Q: What is the target?

A: It is a DUF1127 domain-containing protein from Paracoccaceae, and the binder is a 123-residue nanobody.

Q: Here is the target sequence: MTIVTDFNVTTPSFGAALTARWTALREQMAKRALYRKTLSELQCLTGRELADLGIHRSAIRGIAYEAAFGE

And here is the starting nanobody: EVQLVESGGGLVQPGGSLRLSCAASHFTIRYYANSWVRQAPGKGLEWIGRIALKGNPAYNPSLKSLVTISRDNSKNTLYLQMNSLRAEDTATYYCARGSLVNKSPDPGLFDYWGQGTTVTVSS

In silico complex, binder last:
Amino acid sequence: MTIVTDFNVTTPSFGAALTARWTALREQMAKRALYRKTLSELQCLTGRELADLGIHRSAIRGIAYEAAFGE
Amino acid sequence: EVQLVESGGGLVQPGGSLRLSCAASHFTIRYYANSWVRQAPGKGLEWIGRIALKGNPAYNPSLKSLVTISRDNSKNTLYLQMNSLRAEDTATYYCARGSLVNKSPDPGLFDYWGQGTTVTVSS
Repeated sequence: MTIVTDFNVTTPSFGAALTARWTALREQMAKRALYRKTLSELQCLTGRELADLGIHRSAIRGIAYEAAFGE
Repeated sequence: EVQLVESGGGLVQPGGSLRLSCAASHFTIRYYANSWVRQAPGKGLEWIGRIALKGNPAYNPSLKSLVTISRDNSKNTLYLQMNSLRAEDTATYYCARGSLVNKSPDPGLFDYWGQGTTVTVSS
């Protein structure tokens, strides 16, 4: 006897859902690490070095955030 | 995940021109020093140039007269215009993501690479 359940929506399996959660966590952790590294590097630059990159010191947090978490 | 996809390669006659595109996904290309690099068959990697946050490109001096790099931030796409192509310009052309802070032309410092697009300049 075959029991068929007719659903309009496909629900992912439990294992697939856990895999997706682990993948998302690893990606977020990588982005956080990139943000911290980029910010630290920008904070260590002189005003001249920042100008050579086209960056105002007041913008370094925003730029590091966008570089790491953008799109 | 970060992705770079090159396109626009193909067969072109000597003296011809070609524009390559590099579409970026999952990062904003404006905030990185993105480079074009090529590899002729059986040869090493040759850095072509880059464009970074400031928007002014920098080029390998030996290739500067042949190439122009540009960027469209609204399409998140990097371009390489090549002119007066010769047989020695036959290569696989890659785009690669470099650091926001360190703009070194050293390909060993690039963290993400496209799969490349092949340009053949016919005999």

Where do they meet?

A: The site is largely helical. It includes the target's hydrophobic L42, L45, L53, I55, I63 and A67, along with acidic E41, D52 and E66. All three nanobody CDR loops make contact. Numbering runs sequentially along each chain, not by an antibody scheme. Every structure and every effect on binding here comes from computation, not experiment.

Q: What does A33S in the binder do to the interaction?

A: It is predicted to tighten it, and this mutant becomes the baseline for comparison. Neither alanine nor serine at this CDR1 position keeps contact with the target. Binder V101 takes over from K103 against target L53, but the contacts do not clearly explain the gain.

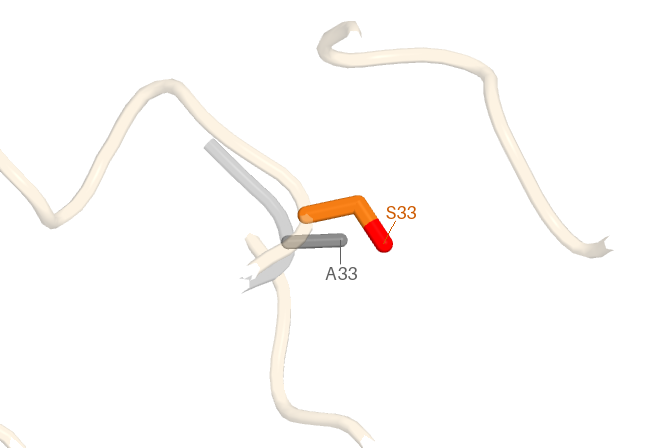
A33S is shown with the old side chain gray and the new one orange; target residues, otherwise blue, are too distant to appear. These views use one predicted model apiece and draw its polar contacts as dashes; the text follows the consensus of the predictions, so the two can differ.

Q: Would ordering H26G with Y32K give me a better binder?

A: No, a worse one is expected. In CDR1, H26 only grazes target G70 and E71, and glycine loses that touch. Y32 rests on target A67 and hydrogen-bonds to its backbone, whereas lysine merely brushes target L34 and A67. Losing tyrosine looks costlier, though the pair does not separate the effects.

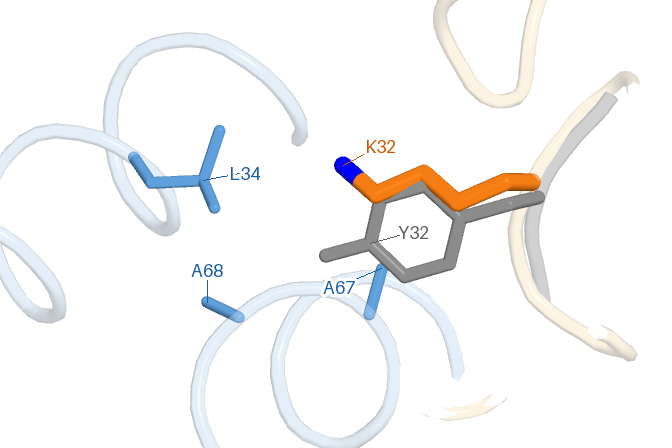
Y32K is shown with target L34, A67 and A68.

Q: Which way does A58K shift affinity?

A: Neither way; predicted affinity is about the same. This CDR2 position has no lasting target contact with either side chain, so the added charge presumably finds no partner. The baseline keeps alanine.

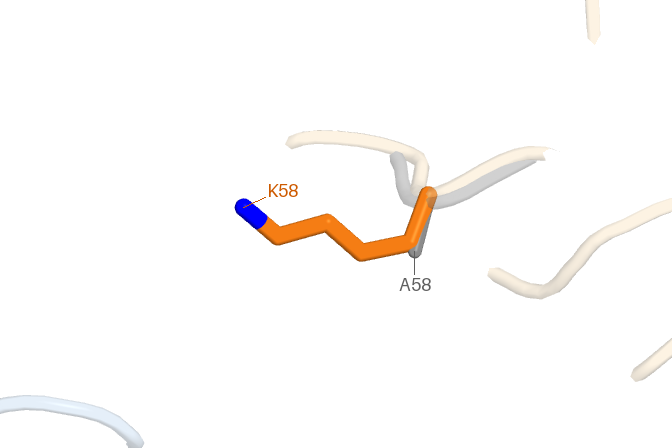
A58K is shown with no target residue near enough to draw.

Q: Is binding lost with Y32M and S99H?

A: No, it is predicted to be preserved. Methionine gives up tyrosine's hold on target A67 and leans on target L34. In CDR3, where serine only skims target E41, histidine lies against target K37 and T38 and hydrogen-bonds to T38 and E41. A gain may be offsetting a loss. Neither substitution is carried forward.

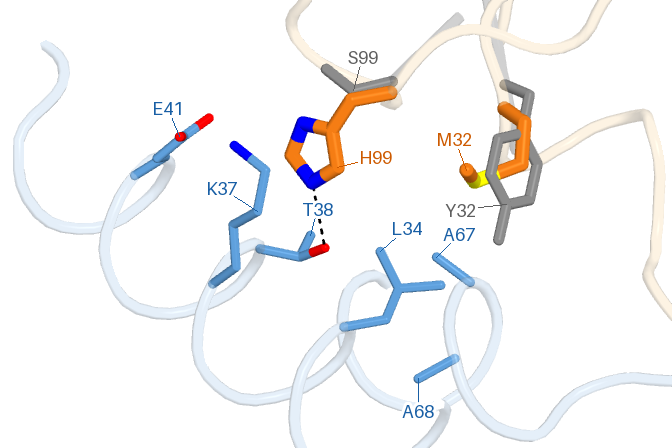
S99H and Y32M are shown with target L34, K37, T38, E41, A67 and A68.

Q: What does Y32P do to the interaction?

A: It loosens the modelled interaction. Proline loses both the packing and the hydrogen bond at target A67, and may also distort CDR1. Among other shifts, binder L100 leaves target L42, and a new backbone hydrogen bond between binder E1 and target E27 apparently does not compensate.

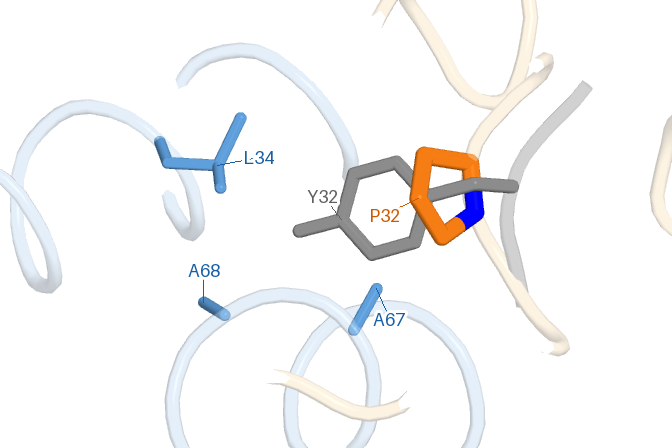
Y32P is shown with target L34, A67 and A68.

Q: Would L53S give me a better binder?

A: No, a far worse one is predicted. The binder's L53, in CDR2, sits against target I55. The mutant cannot be placed reliably on the target, so its contacts are unknown, but serine is probably too small and polar for this hydrophobic spot.

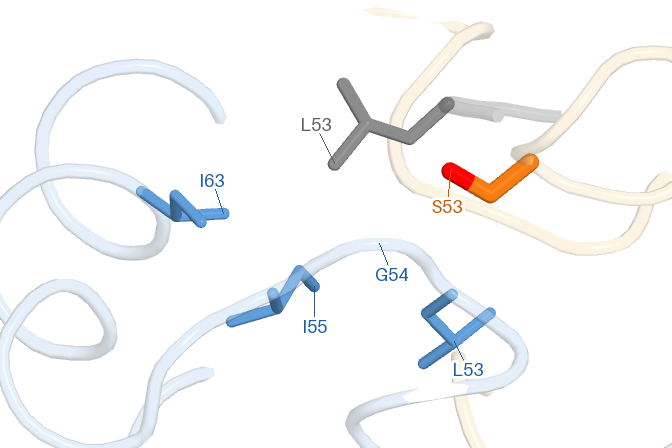
Binder L53S is shown with target L53, G54, I55 and I63.

Q: In which direction does Y31R move affinity?

A: Sharply downward, by prediction. The ring of Y31 in CDR1 covers target I63, E66 and A67, and with arginine no dependable complex emerges. A positive charge might seem suited to E66, but the site appears to need the ring's flat, nonpolar face.

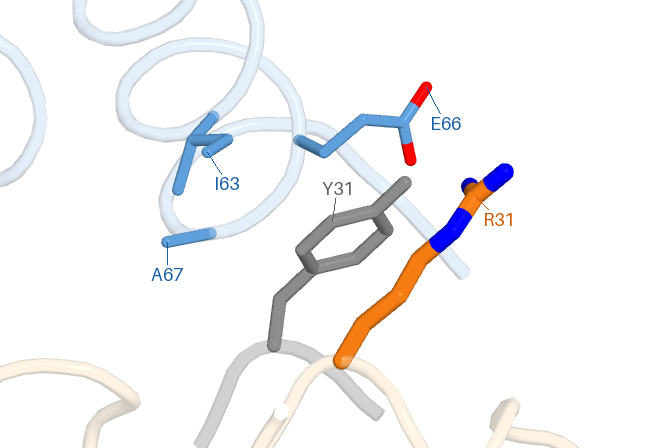
Y31R is shown with target I63, E66 and A67.

Q: Is binding lost with S99K?

A: Yes, computed binding declines steeply. Serine lightly touches target E41, while the lysine mutant has no trustworthy bound arrangement. A long, positive side chain might be crowded here or repelled by target K37, though that is conjecture.

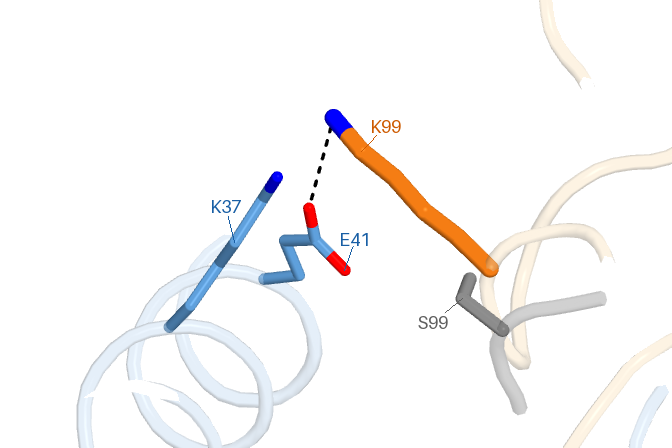
S99K is shown with target K37 and E41.

Q: What do T28H and S99Y together do to the interaction?

A: They are predicted to loosen it greatly. T28 in CDR1 grazes target G70 and E71, and S99 grazes target E41; the mutant's placement is too uncertain to compare. Tyrosine may be too bulky at 99, but either substitution could be responsible.

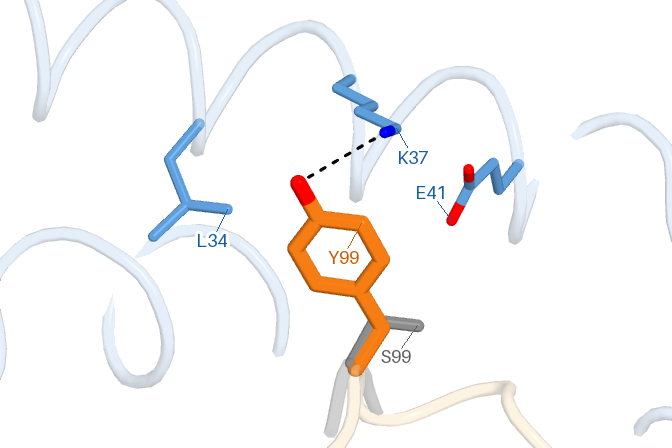
S99Y is shown with target L34, K37 and E41.

Q: Would ordering R97Y improve on the baseline?

A: No, expect a much worse binder, with no convincing fit to the target. R97, at the base of CDR3, makes no stable target contact, so the contacts leave this unexplained. It may support the loop's shape.

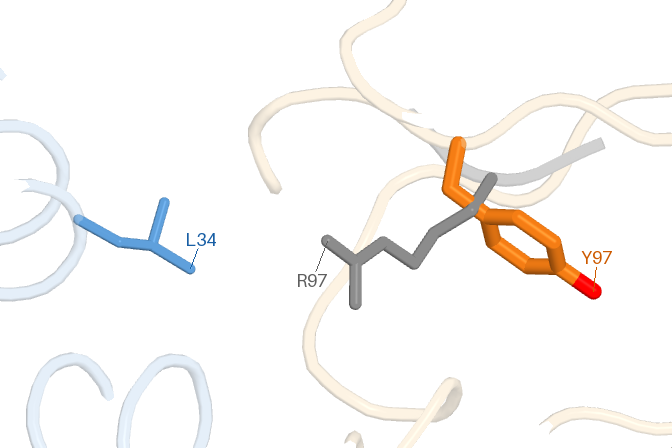
R97Y is shown with target L34.

Q: Which way does Y32D shift affinity?

A: Downward; predicted affinity drops a long way, and no reliable pose remains. Aspartate probably cannot reproduce tyrosine's packing and hydrogen bond at target A67, and it brings a charge to a mostly nonpolar spot.

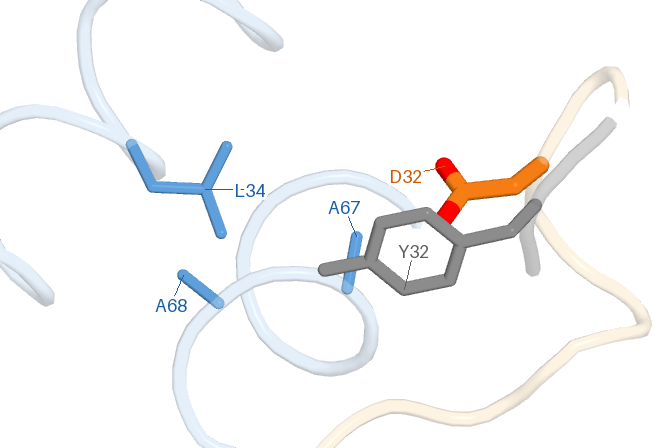
Y32D is shown with target L34, A67 and A68.

Q: Is binding lost with L100H?

A: Yes, it is expected to decline severely. L100 in CDR3 nestles among target T38, L42 and I63, whereas the histidine mutant cannot be positioned with confidence. Burying a polar ring in this largely hydrophobic patch is likely costly.

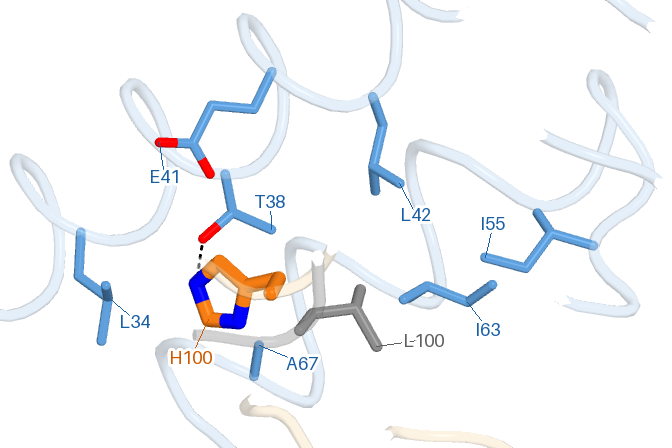
L100H is shown with nearby target residues, including T38, L42, I55 and I63.

Q: What does Y31W do to the interaction?

A: It loosens it in the prediction. Tryptophan meets the same target I63, E66 and A67 as tyrosine. Binder S99 gains a hydrogen bond to target E41, and binder V101 leaves target L53. These contacts do not settle the cause, but the larger ring may fit less comfortably.

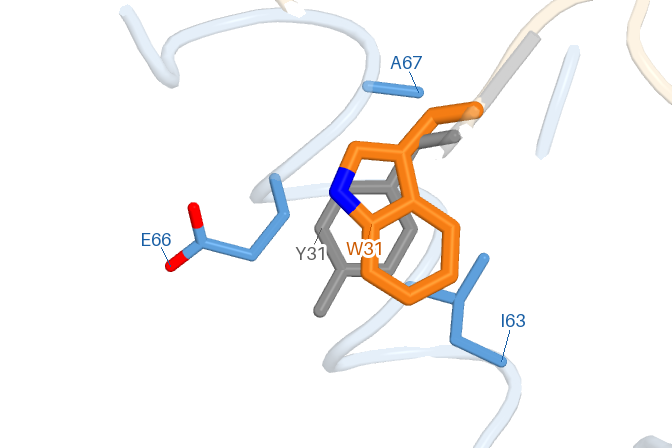
Y31W is shown with target I63, E66 and A67.

Q: Would Y32N give me a better binder?

A: No, a far worse one is predicted, without a credible bound structure. Asparagine can form hydrogen bonds, but probably lacks the reach and surface that tyrosine offers target A67. As it is neutral, charge alone seems unlikely to explain Y32D. The baseline still carries only A33S.

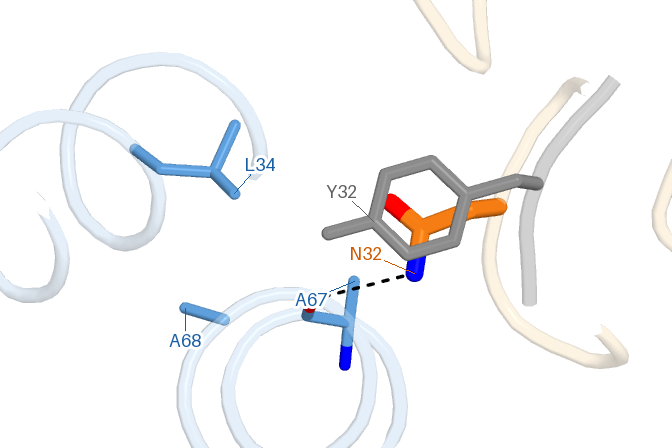
Y32N is shown with target L34, A67 and A68.

Q: In which direction does L53F move affinity?

A: Upward; predicted affinity rises, and L53F joins the baseline. Where leucine meets only target I55, phenylalanine spans target G54, I55 and I63, suggesting that the ring fills this surface better. Binder K54 also gains a backbone-to-backbone hydrogen bond with target L53, and binder S99 hydrogen-bonds to target E41, although binder V101 moves off target L53.

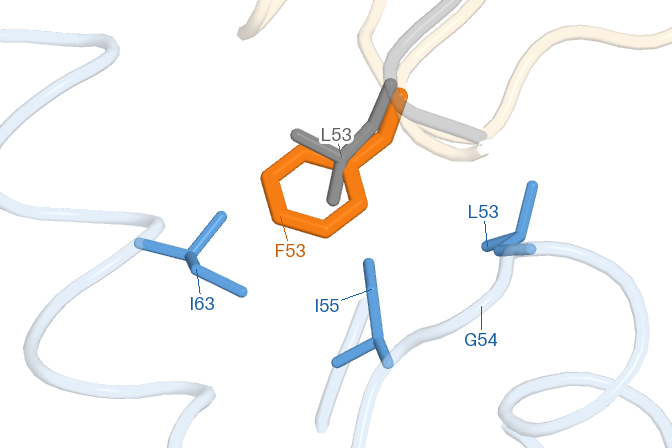
Binder L53F is shown with target L53, G54, I55 and I63.

Q: Is binding lost with T28L and L100I?

A: No, it is predicted to improve, and both enter the baseline. Leucine at 28 settles against target G70 and E71, which threonine only brushes. Isoleucine at 100 keeps target L42 and adds target I55, while binder K54 loses its backbone hydrogen bond. Broader packing plausibly helps, but neither substitution can be credited alone.

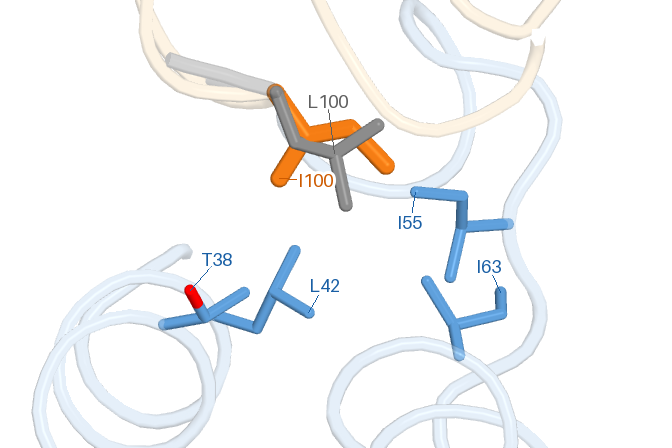
L100I is shown with target T38, L42, I55 and I63.

Q: What does F53M do to the interaction?

A: It greatly loosens the modelled interaction. Methionine retains target I55 and I63 but loses G54. Binder I100 also comes off target L42 and I55, and binder S99 loses its bond to target E41, though binder K103 picks up target L53. The rigid ring may help seat CDR3 as well as its own loop.

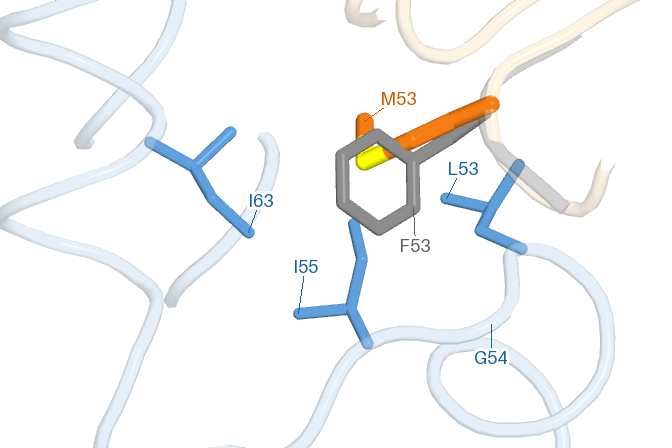
F53M is shown with target L53, G54, I55 and I63.

Q: Would ordering L28K give me a better binder?

A: No, an equivalent one is expected, so leucine stays. Lysine keeps the packing against target G70 and E71 and adds a salt bridge to target E66. The cost of desolvating and ordering the lysine may cancel that attraction.

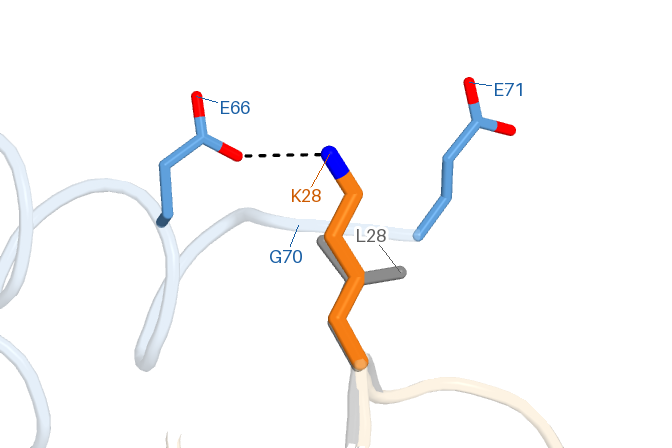
L28K is shown with target E66, G70 and E71.

Q: Which way do L28N and Y31F shift affinity?

A: Neither way; computed affinity is essentially unchanged, and the baseline stands. Asparagine has only a glancing touch on target G70 and E71, while phenylalanine keeps tyrosine's contacts with target I63, E66 and A67. Unless the effects cancel, neither the hydroxyl at 31 nor close packing at 28 seems essential.

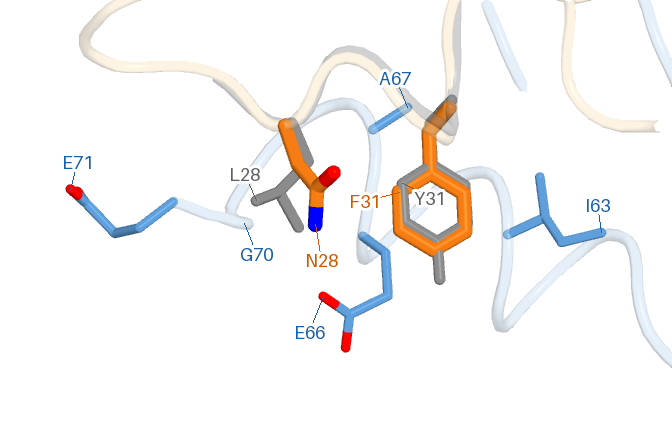
Y31F and L28N are shown with target I63, E66, A67, G70 and E71.

Q: Which design ranks highest overall?

A: The one carrying T28L, A33S, L53F and L100I. It is predicted to bind far better than the start, and its interface is modelled with confidence.

Its sequence is: EVQLVESGGGLVQPGGSLRLSCAASHFLIRYYSNSWVRQAPGKGLEWIGRIAFKGNPAYNPSLKSLVTISRDNSKNTLYLQMNSLRAEDTATYYCARGSIVNKSPDPGLFDYWGQGTTVTVSS

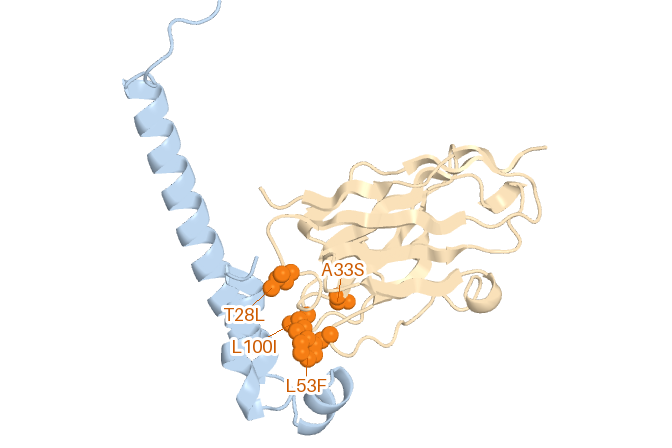
The final complex is shown with the target pale blue, the binder pale orange and the side chains that differ from the start as orange spheres.

Q: What does this target want from a binder?

A: The predictions favor well-fitted hydrophobic packing from all three loops. In CDR1, that means a tyrosine-sized ring at 31 over target I63, E66 and A67, and tyrosine at 32 reaching the backbone of target A67. In CDR2, phenylalanine at 53 is preferred against target G54, I55 and I63. In CDR3, they favor a branched aliphatic residue at 100 against target L42, and a small hydrogen-bonding serine at 99 by target E41. Binder K54 and V101 add packing, and K103 forms a salt bridge to target D52, though none of these is varied. Positions 28 and 58 look more permissive.

They argue against arginine or tryptophan at 31, proline or short polar residues at 32, serine or methionine at 53, lysine at 99 and histidine at 100. Methionine at 32 and histidine at 99 are tolerated as a pair. They also favor keeping R97, even though it has no steady hold on the target.